Biochemist: A tyrosine on one helix of the target, the glutathione-specific gamma-glutamylcyclotransferase from Tokpelaia, meets two strands and a loop of this 67-residue minibinder.

Target: MFCCIRFLSPCLDMNDFWVFAYGSLMWSPGFFYDDVQPTRLLGYHRRLCIYSFHYRGTPKQPGLVLGLINGGVCDGLSFHIPQRRAQTSYEYLIQREQLNGVYKERSLLLSLKDGRKVQGLVFVADFMHPQYAGFLDSDKIAEIVSKAKGKTGSNKEYVLRTVRHLQGLDVRDYLLERIFHKLLRFQA

Starting binder: MEEPIYYDLPPVYVDGIKIKGLYEYIEDEDDKLYYLVELENGEKVKFYADEFGATLEELAEKVKEKR

The two are predicted to dock like this:
Amino acid sequence: MFCCIRFLSPCLDMNDFWVFAYGSLMWSPGFFYDDVQPTRLLGYHRRLCIYSFHYRGTPKQPGLVLGLINGGVCDGLSFHIPQRRAQTSYEYLIQREQLNGVYKERSLLLSLKDGRKVQGLVFVADFMHPQYAGFLDSDKIAEIVSKAKGKTGSNKEYVLRTVRHLQGLDVRDYLLERIFHKLLRFQA
Amino acid sequence: MEEPIYYDLPPVYVDGIKIKGLYEYIEDEDDKLYYLVELENGEKVKFYADEFGATLEELAEKVKEKR
Repeated sequence: MFCCIRFLSPCLDMNDFWVFAYGSLMWSPGFFYDDVQPTRLLGYHRRLCIYSFHYRGTPKQPGLVLGLINGGVCDGLSFHIPQRRAQTSYEYLIQREQLNGVYKERSLLLSLKDGRKVQGLVFVADFMHPQYAGFLDSDKIAEIVSKAKGKTGSNKEYVLRTVRHLQGLDVRDYLLERIFHKLLRFQA
Repeated sequence: MEEPIYYDLPPVYVDGIKIKGLYEYIEDEDDKLYYLVELENGEKVKFYADEFGATLEELAEKVKEKR
């Protein structure tokens, strides 16, 4: 909505909302929240499917970071953002997640561990974006991850840290676990 | 021969039979995720990840179609 519609747009008064985290948002949300729940998202799965040209790789040796792809099941965390923080937190999330337009914003049904079902904000991979890597097999992913390094560190460190955080939450992820196992073989 | 990942589901039914949950597997050759959807009667129905619907109701319809 562009600026001159603001006087026609009562929807700028945001209600409280839930946001689903499947990657770095799980341990580094960066916004105030008053509830957090282990969450199951049906219809999507976690995958290393987004090229990183700056933080976990370079243009000549890109890395891979997480995106959320149609199909399957994804376990993660959902954060409740109260109404008094909704507008600023939403703007923060857009700035953080949409800076390069790599993700699409969706409103999806989330199954919280406490039994609630809530509609929540989810950022899914945009398969039309140039940074979308497509479907890469685990051997190719492991090769890329083992070689790439960017401003925040190696791509391998990113993947290992992600797996450790998931393990600490008792969240299984078959694709990441397979990549992790292959990365150990490259060290040998 | 890796152990599958099990996902229990909220109550959802196909022809009066509850879906207990699903087991997630990954194919060795192409890394495709697939699932065995388990019914309370012991029946299992196979899906690749891209065959899923976005809701439990859509999943139940697809299970009915494949039975």

What surrounds that tyrosine?

Structural biologist: That is Y174, on a helix with L175 and R178. The target also offers strands carrying R40, L42, H45 and G71 to V73, and a patch at D137 and S138. All structures and outcomes here come from computation, not experiment.

Biochemist: Binder loop residue A49 rests on target G71 and shares a backbone hydrogen bond with G72. Is binding diminished by A to P at position 49?

Structural biologist: No, it is predicted to be enhanced, and the mutation is kept. Proline still touches target G71 but loses the hydrogen bond. The contacts don't explain the gain, though its ring may stiffen the loop.

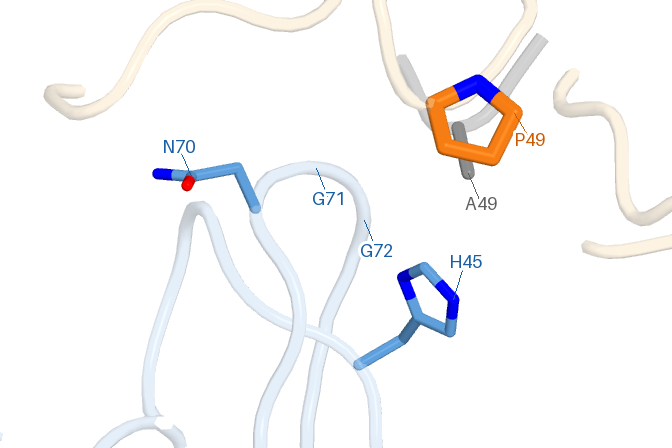
A to P at position 49 near target H45, G71 and G72, with the old side chain gray, the new one orange and target residues blue. Each close-up shows one of several predicted models, with close polar atoms joined by dashes; the discussion ignores those that don't recur across predictions.

Biochemist: On the binder's second and third strands, I26 contacts target Y174 and R178, and L33 contacts target H45 and L175. Does I to T at position 26, with L to F at position 33, do anything to binding?

Structural biologist: Yes, it greatly weakens predicted binding. Both keep their partners and T26 hydrogen-bonds to target R178, but the backbone of binder E27 loses its bond to that arginine. This variant alone cannot apportion the blame.

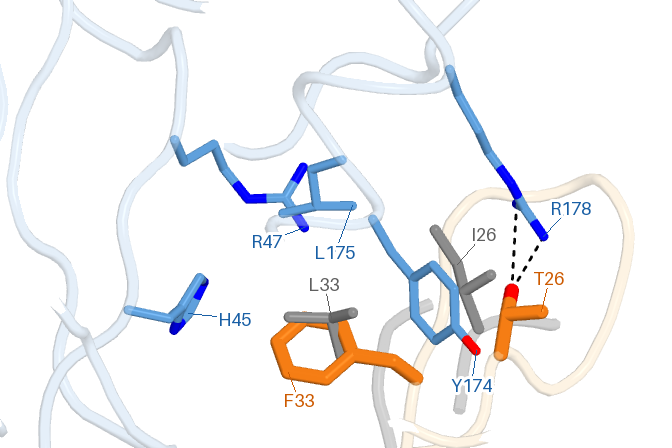
I to T at position 26 and L to F at position 33, with target H45, Y174, L175 and R178.

Biochemist: Take just that leucine, against target H45 and L175. Does L to M at position 33 bind more tightly or more loosely than the best design so far?

Structural biologist: More loosely, by prediction. Methionine keeps target H45 but loses L175, and binder D31 sits near the like charge of target D137. In this setting, leucine probably bridges the two surfaces better.

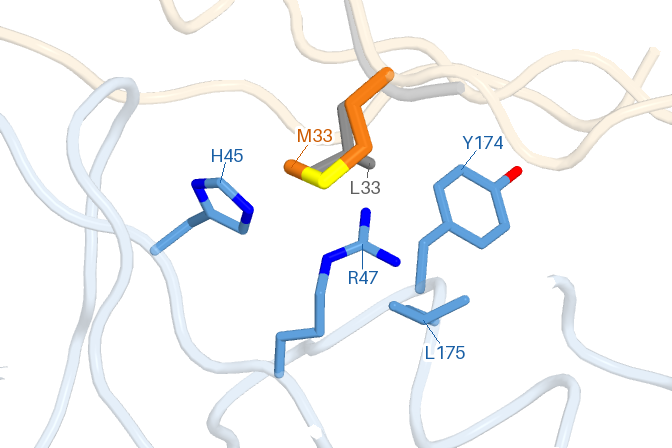
L to M at position 33, with target H45 and L175.

Biochemist: Binder P49 lies against target G71. Is binding diminished by P to M at position 49?

Structural biologist: Yes, modelled binding is diminished. Methionine reaches target H45 and F135 as well as G71, and restores the backbone bond to G72. Proline's restraint on the loop may be worth more than those added contacts.

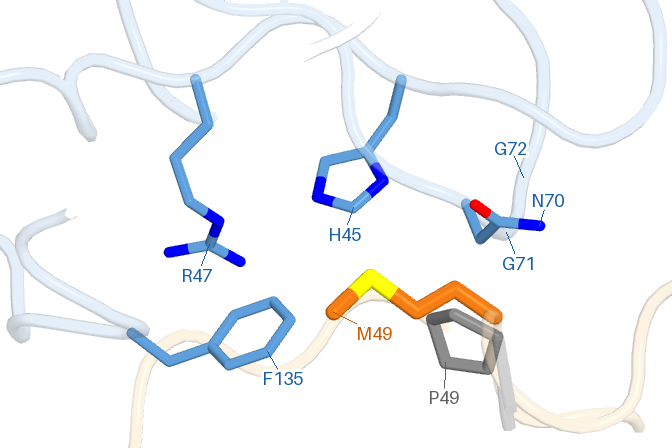
P to M at position 49, with target H45, G71, G72 and F135.

Biochemist: On the binder's second strand, L22 grazes target V73, while I26 meets target Y174 and R178. Do L to I at position 22 and I to T at position 26 affect binding at all?

Structural biologist: Yes, they are predicted to weaken it sharply. I22 only brushes target L42. T26 keeps target Y174 but trades packing on R178 for a hydrogen bond, and binder E27 again loses its backbone bond. Threonine is the recurring suspect.

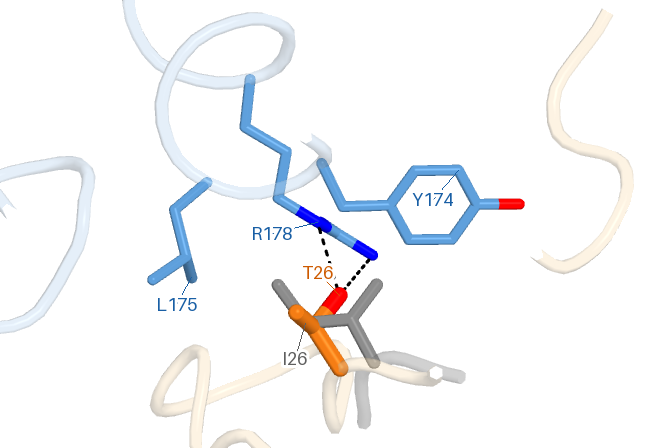
I to T at position 26, with target Y174, L175 and R178.

Biochemist: Binder Y25, on the same strand, hardly reaches target Y174. Is binding diminished by Y to A at position 25?

Structural biologist: Yes, greatly, in the prediction. Alanine also skims Y174. Despite new hydrogen bonds elsewhere, binder E3 and E27 lose their backbone bonds to target Y174 and R178. The binder's tyrosine may support the fold that positions them.

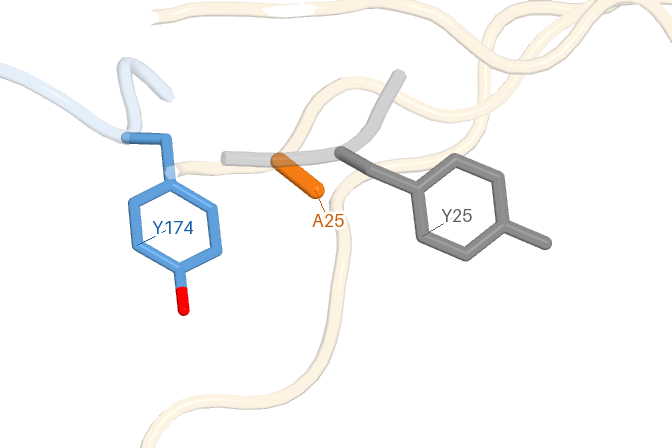
Y to A at position 25, with target Y174.

Biochemist: Binder loop residue L9 has no stable target contact, and I26 leans on target Y174 and R178. Do L to M at position 9 and I to V at position 26 do anything?

Structural biologist: Yes, they weaken computed binding. M9 grazes target L42, V26 touches target Y174, L175 and R178, and binder P10 leaves target K117. Neither mutation can be singled out.

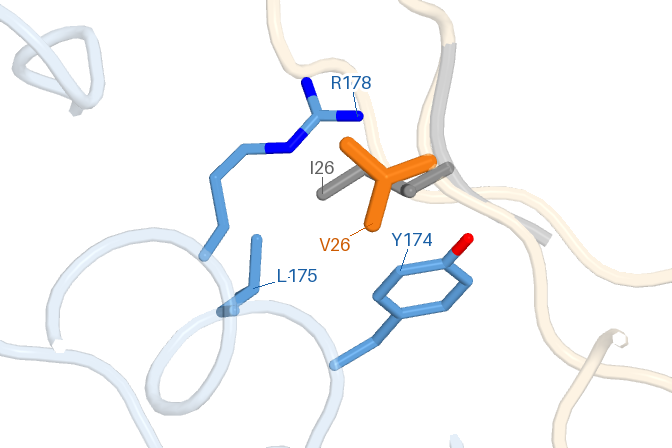
I to V at position 26, with target Y174, L175 and R178.

Biochemist: Y7, on the binder's first strand, covers target R40, V73 and D75, while I26 has target Y174 and R178. With Y to F at position 7 and I to N at position 26, is binding tighter or looser?

Structural biologist: Far looser, as modelled. F7 retains all three partners. N26 keeps only target Y174, and R178 loses both its bond to binder E27 and its salt bridge to binder D28. That points to the polar asparagine, without isolating it.

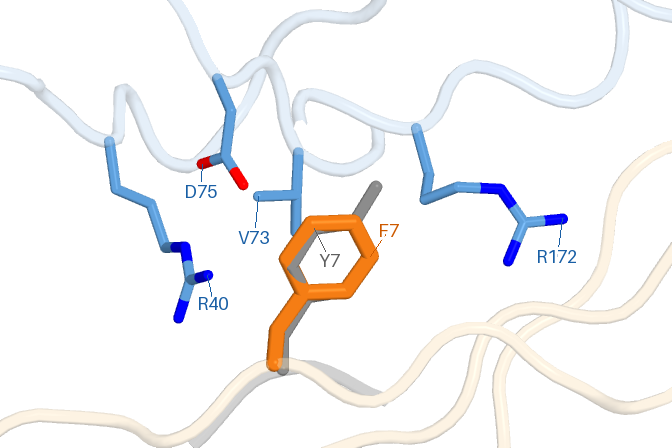
Y to F at position 7, with target R40, V73 and D75.

Biochemist: Is binding diminished by I to T at position 26 alone, at that same contact with target Y174 and R178?

Structural biologist: Yes, predicted binding falls steeply. Threonine touches only Y174. Binder E27 and D28 let go of target R178, and binder E3 loses its bond to Y174. A nonpolar side chain here probably braces the arginine's hydrocarbon stem so that its charged tip meets its partners.

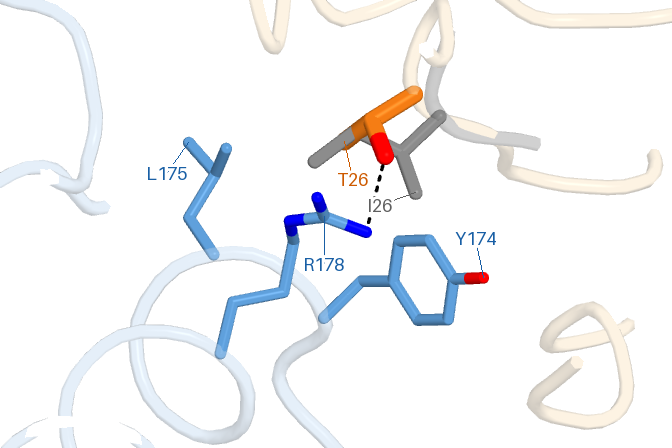
I to T at position 26, with target Y174, L175 and R178.

Biochemist: F47, on the binder's fourth strand, makes no lasting target contact, while loop residue F52 spans target L42, G71, G72 and V73. Do F to L at position 47 and F to I at position 52 change binding?

Structural biologist: Yes, they strengthen it in the prediction, and both join P49 in the best design so far. L47 stays off the target, and I52 touches just target L42 and G72. Backbone hydrogen bonds appear from binder P49 to target G72 and from binder G53 to target G43. A smaller residue at 52 may let the loop settle closer, though the mutations come together.

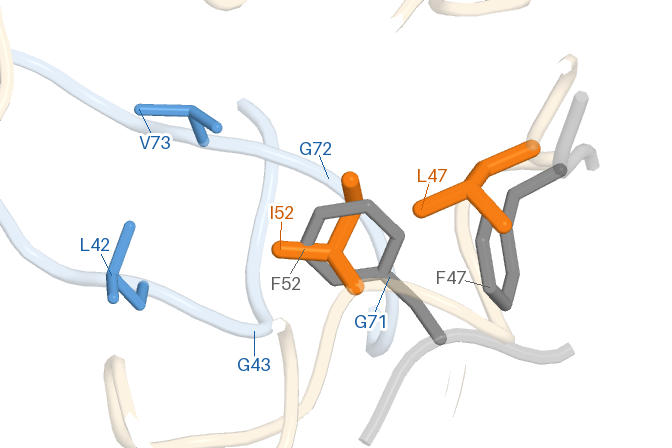
F to I at position 52 and F to L at position 47, with target L42, G43 and G72.

Biochemist: Binder E3, in the opening loop, hydrogen-bonds through its backbone to target Y174. Is binding diminished by E to V at position 3?

Structural biologist: Yes, it is expected to be much diminished. Valine keeps that bond, while binder L56 loses touch with target L42. The contacts don't account for so large a drop.

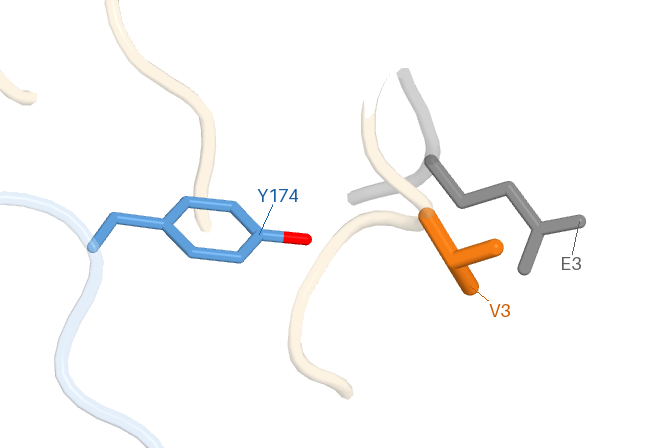
E to V at position 3, with target Y174.

Biochemist: Binder I52 sits against target L42 and G72. Does I to S at position 52 do anything?

Structural biologist: Yes, it weakens predicted binding. Serine hydrogen-bonds to the backbone of target G72, but the packing goes, as does the bond from binder G53 to target G43. Nonpolar contact with L42 seems to help seat this loop.

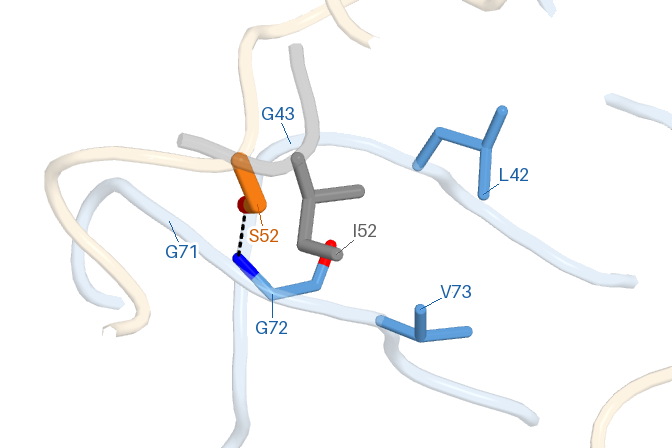
I to S at position 52, with target L42, G43 and G72.

Biochemist: Binder I26 now touches target Y174, L175 and R178, and I52 has target L42 and G72. Is binding tighter or looser with I to V at position 26 and I to F at position 52?

Structural biologist: Much looser, by prediction. V26 keeps its partners and F52 adds target G71, but binder E3, P49 and G53 lose their backbone bonds to the target. The bulky ring plausibly holds its loop away.

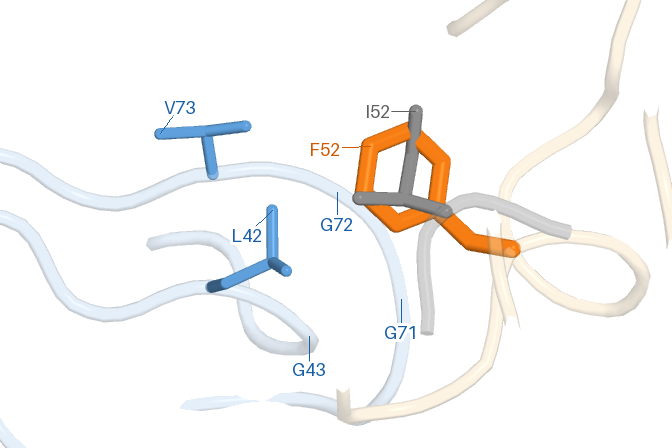
I to F at position 52, with target L42, G43, G71 and G72.

Biochemist: Binder P49 touches target G71 and bonds to G72, with I52 on target L42 and G72. Is binding diminished by P to A at position 49 plus I to F at position 52?

Structural biologist: Yes, computed binding is greatly diminished. A49 keeps proline's contacts and F52 adds target G71, but binder E3 and G53 lose their backbone bonds. This variant differs from the start only by L47, so that leucine alone seems insufficient for the gains.

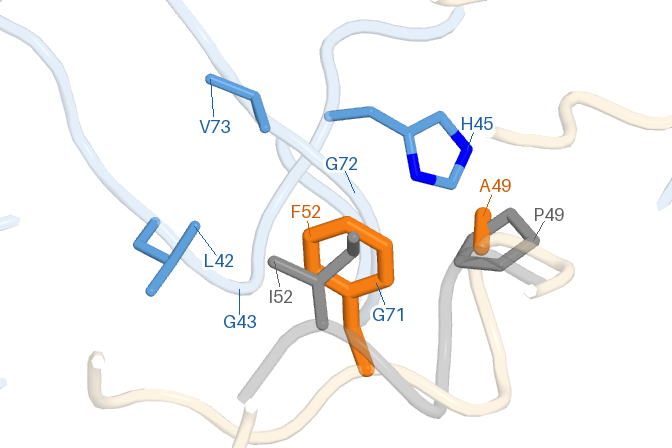
I to F at position 52 and P to A at position 49, with target L42, G43, G71 and G72.

Biochemist: On the binder's third strand, D31 hydrogen-bonds to target S138 and forms a salt bridge with R178, while Y35 lies on target G72. Do D to E at position 31 and Y to Q at position 35 affect binding?

Structural biologist: Yes, they severely weaken predicted binding, and no reliable bound arrangement emerges. Glutamate may overreach, or glutamine may poorly replace a flat ring over glycine, but there are no trustworthy contacts to check.

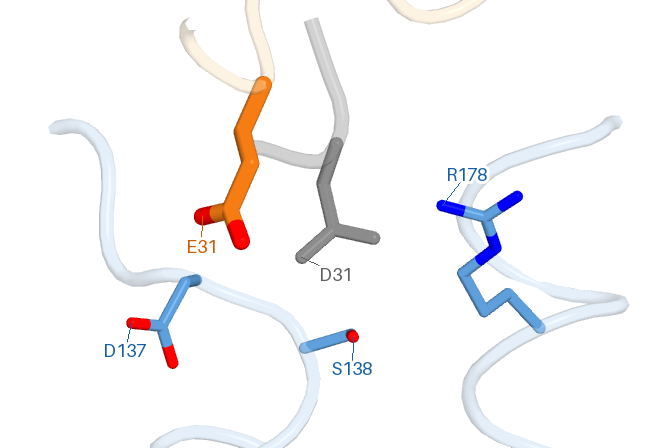
D to E at position 31, overlaid on the earlier design's pose, with target D137, S138 and R178.

Biochemist: Binder I26 meets target Y174, L175 and R178, and L33 meets target H45 and L175. With I to V at position 26 and L to M at position 33, is binding tighter or looser than in the best design so far?

Structural biologist: Tighter, as modelled, and both are kept. All that packing persists, V26 adds a backbone bond to target R178, and binder Y35 bonds to the backbone of target V73, although binder E3 loses its bond. Methionine alone misses L175 and does worse in the earlier design. Perhaps the smaller valine makes room for it, but positions 47 and 52 also differ now.

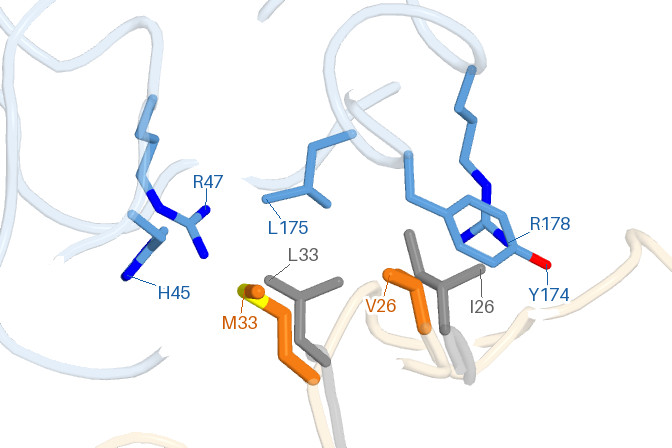
I to V at position 26 and L to M at position 33, with target H45, Y174, L175 and R178.

Biochemist: In the binder's loop, I52 contacts target L42 and G72, and A54 brushes that same leucine. Is binding diminished by I to D at position 52 with A to L at position 54?

Structural biologist: Yes, drastically in the prediction, which cannot place the binder with confidence. A charge against target L42 is probably costly, and the added leucine might crowd the loop.

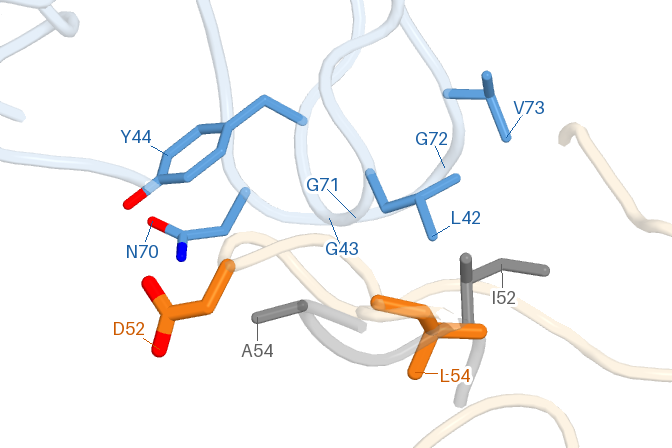
I to D at position 52 and A to L at position 54, overlaid on the earlier design's pose, with target L42, G43 and G72.

Biochemist: I5, on the binder's first strand, lies against target R172, D173 and Y174, and E24, on the second, skims target V73 and Y174. Do I to L at position 5 and E to D at position 24 do anything?

Structural biologist: Yes, expected binding is far weaker, with no dependable placement to explain why. Both replacements generally favor strands less, so the binder's sheet may suffer.

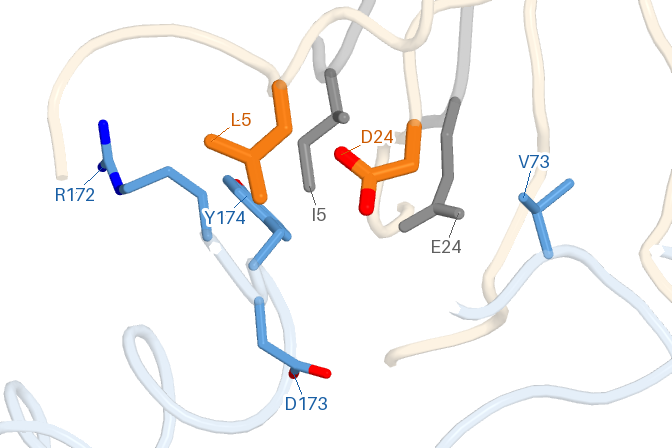
I to L at position 5 and E to D at position 24, with target V73, R172, D173 and Y174.

Biochemist: Which design comes out best overall?

Structural biologist: The one carrying V26, M33, L47, P49 and I52. It is predicted to bind far better than the start, with a confidently modelled interface.

Final binder: MEEPIYYDLPPVYVDGIKIKGLYEYVEDEDDKMYYLVELENGEKVKLYPDEIGATLEELAEKVKEKR

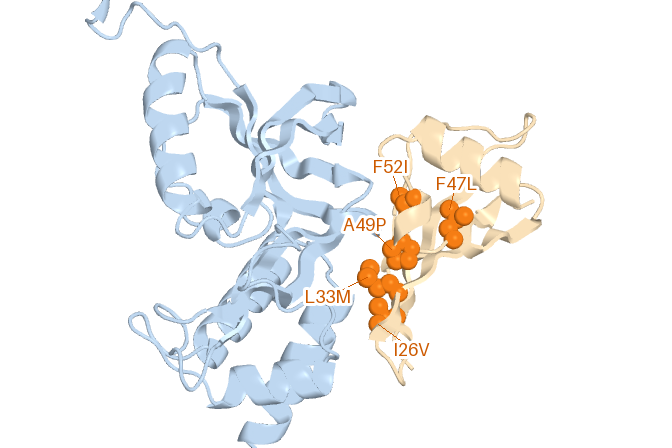
The final complex, with the target pale blue, the binder pale orange and side chains that differ from the start as orange spheres.

Biochemist: So what does this target want from a binder?

Structural biologist: At the target's Y174, L175 and R178, the predictions favor a branched, nonpolar residue at binder position 26, with the binder's E27 backbone, D28 and D31 engaging the arginine. Position 33 should be nonpolar and span target H45 and L175. The two are best chosen together, here as valine and methionine.

At the target's glycine-rich strand and L42, they favor proline at binder position 49 and isoleucine at 52, in a loop whose backbone bonds to target G72 and G43. Binder I5, Y7, Y35 and L56 supply further packing, though none is varied alone.

The predictions argue against polar residues at 26 or 52, a bulky ring at 52, and methionine at 49 despite its extra contacts. They also favor keeping binder E3 and Y25, whose side chains seem to matter more than their sparse target contacts suggest.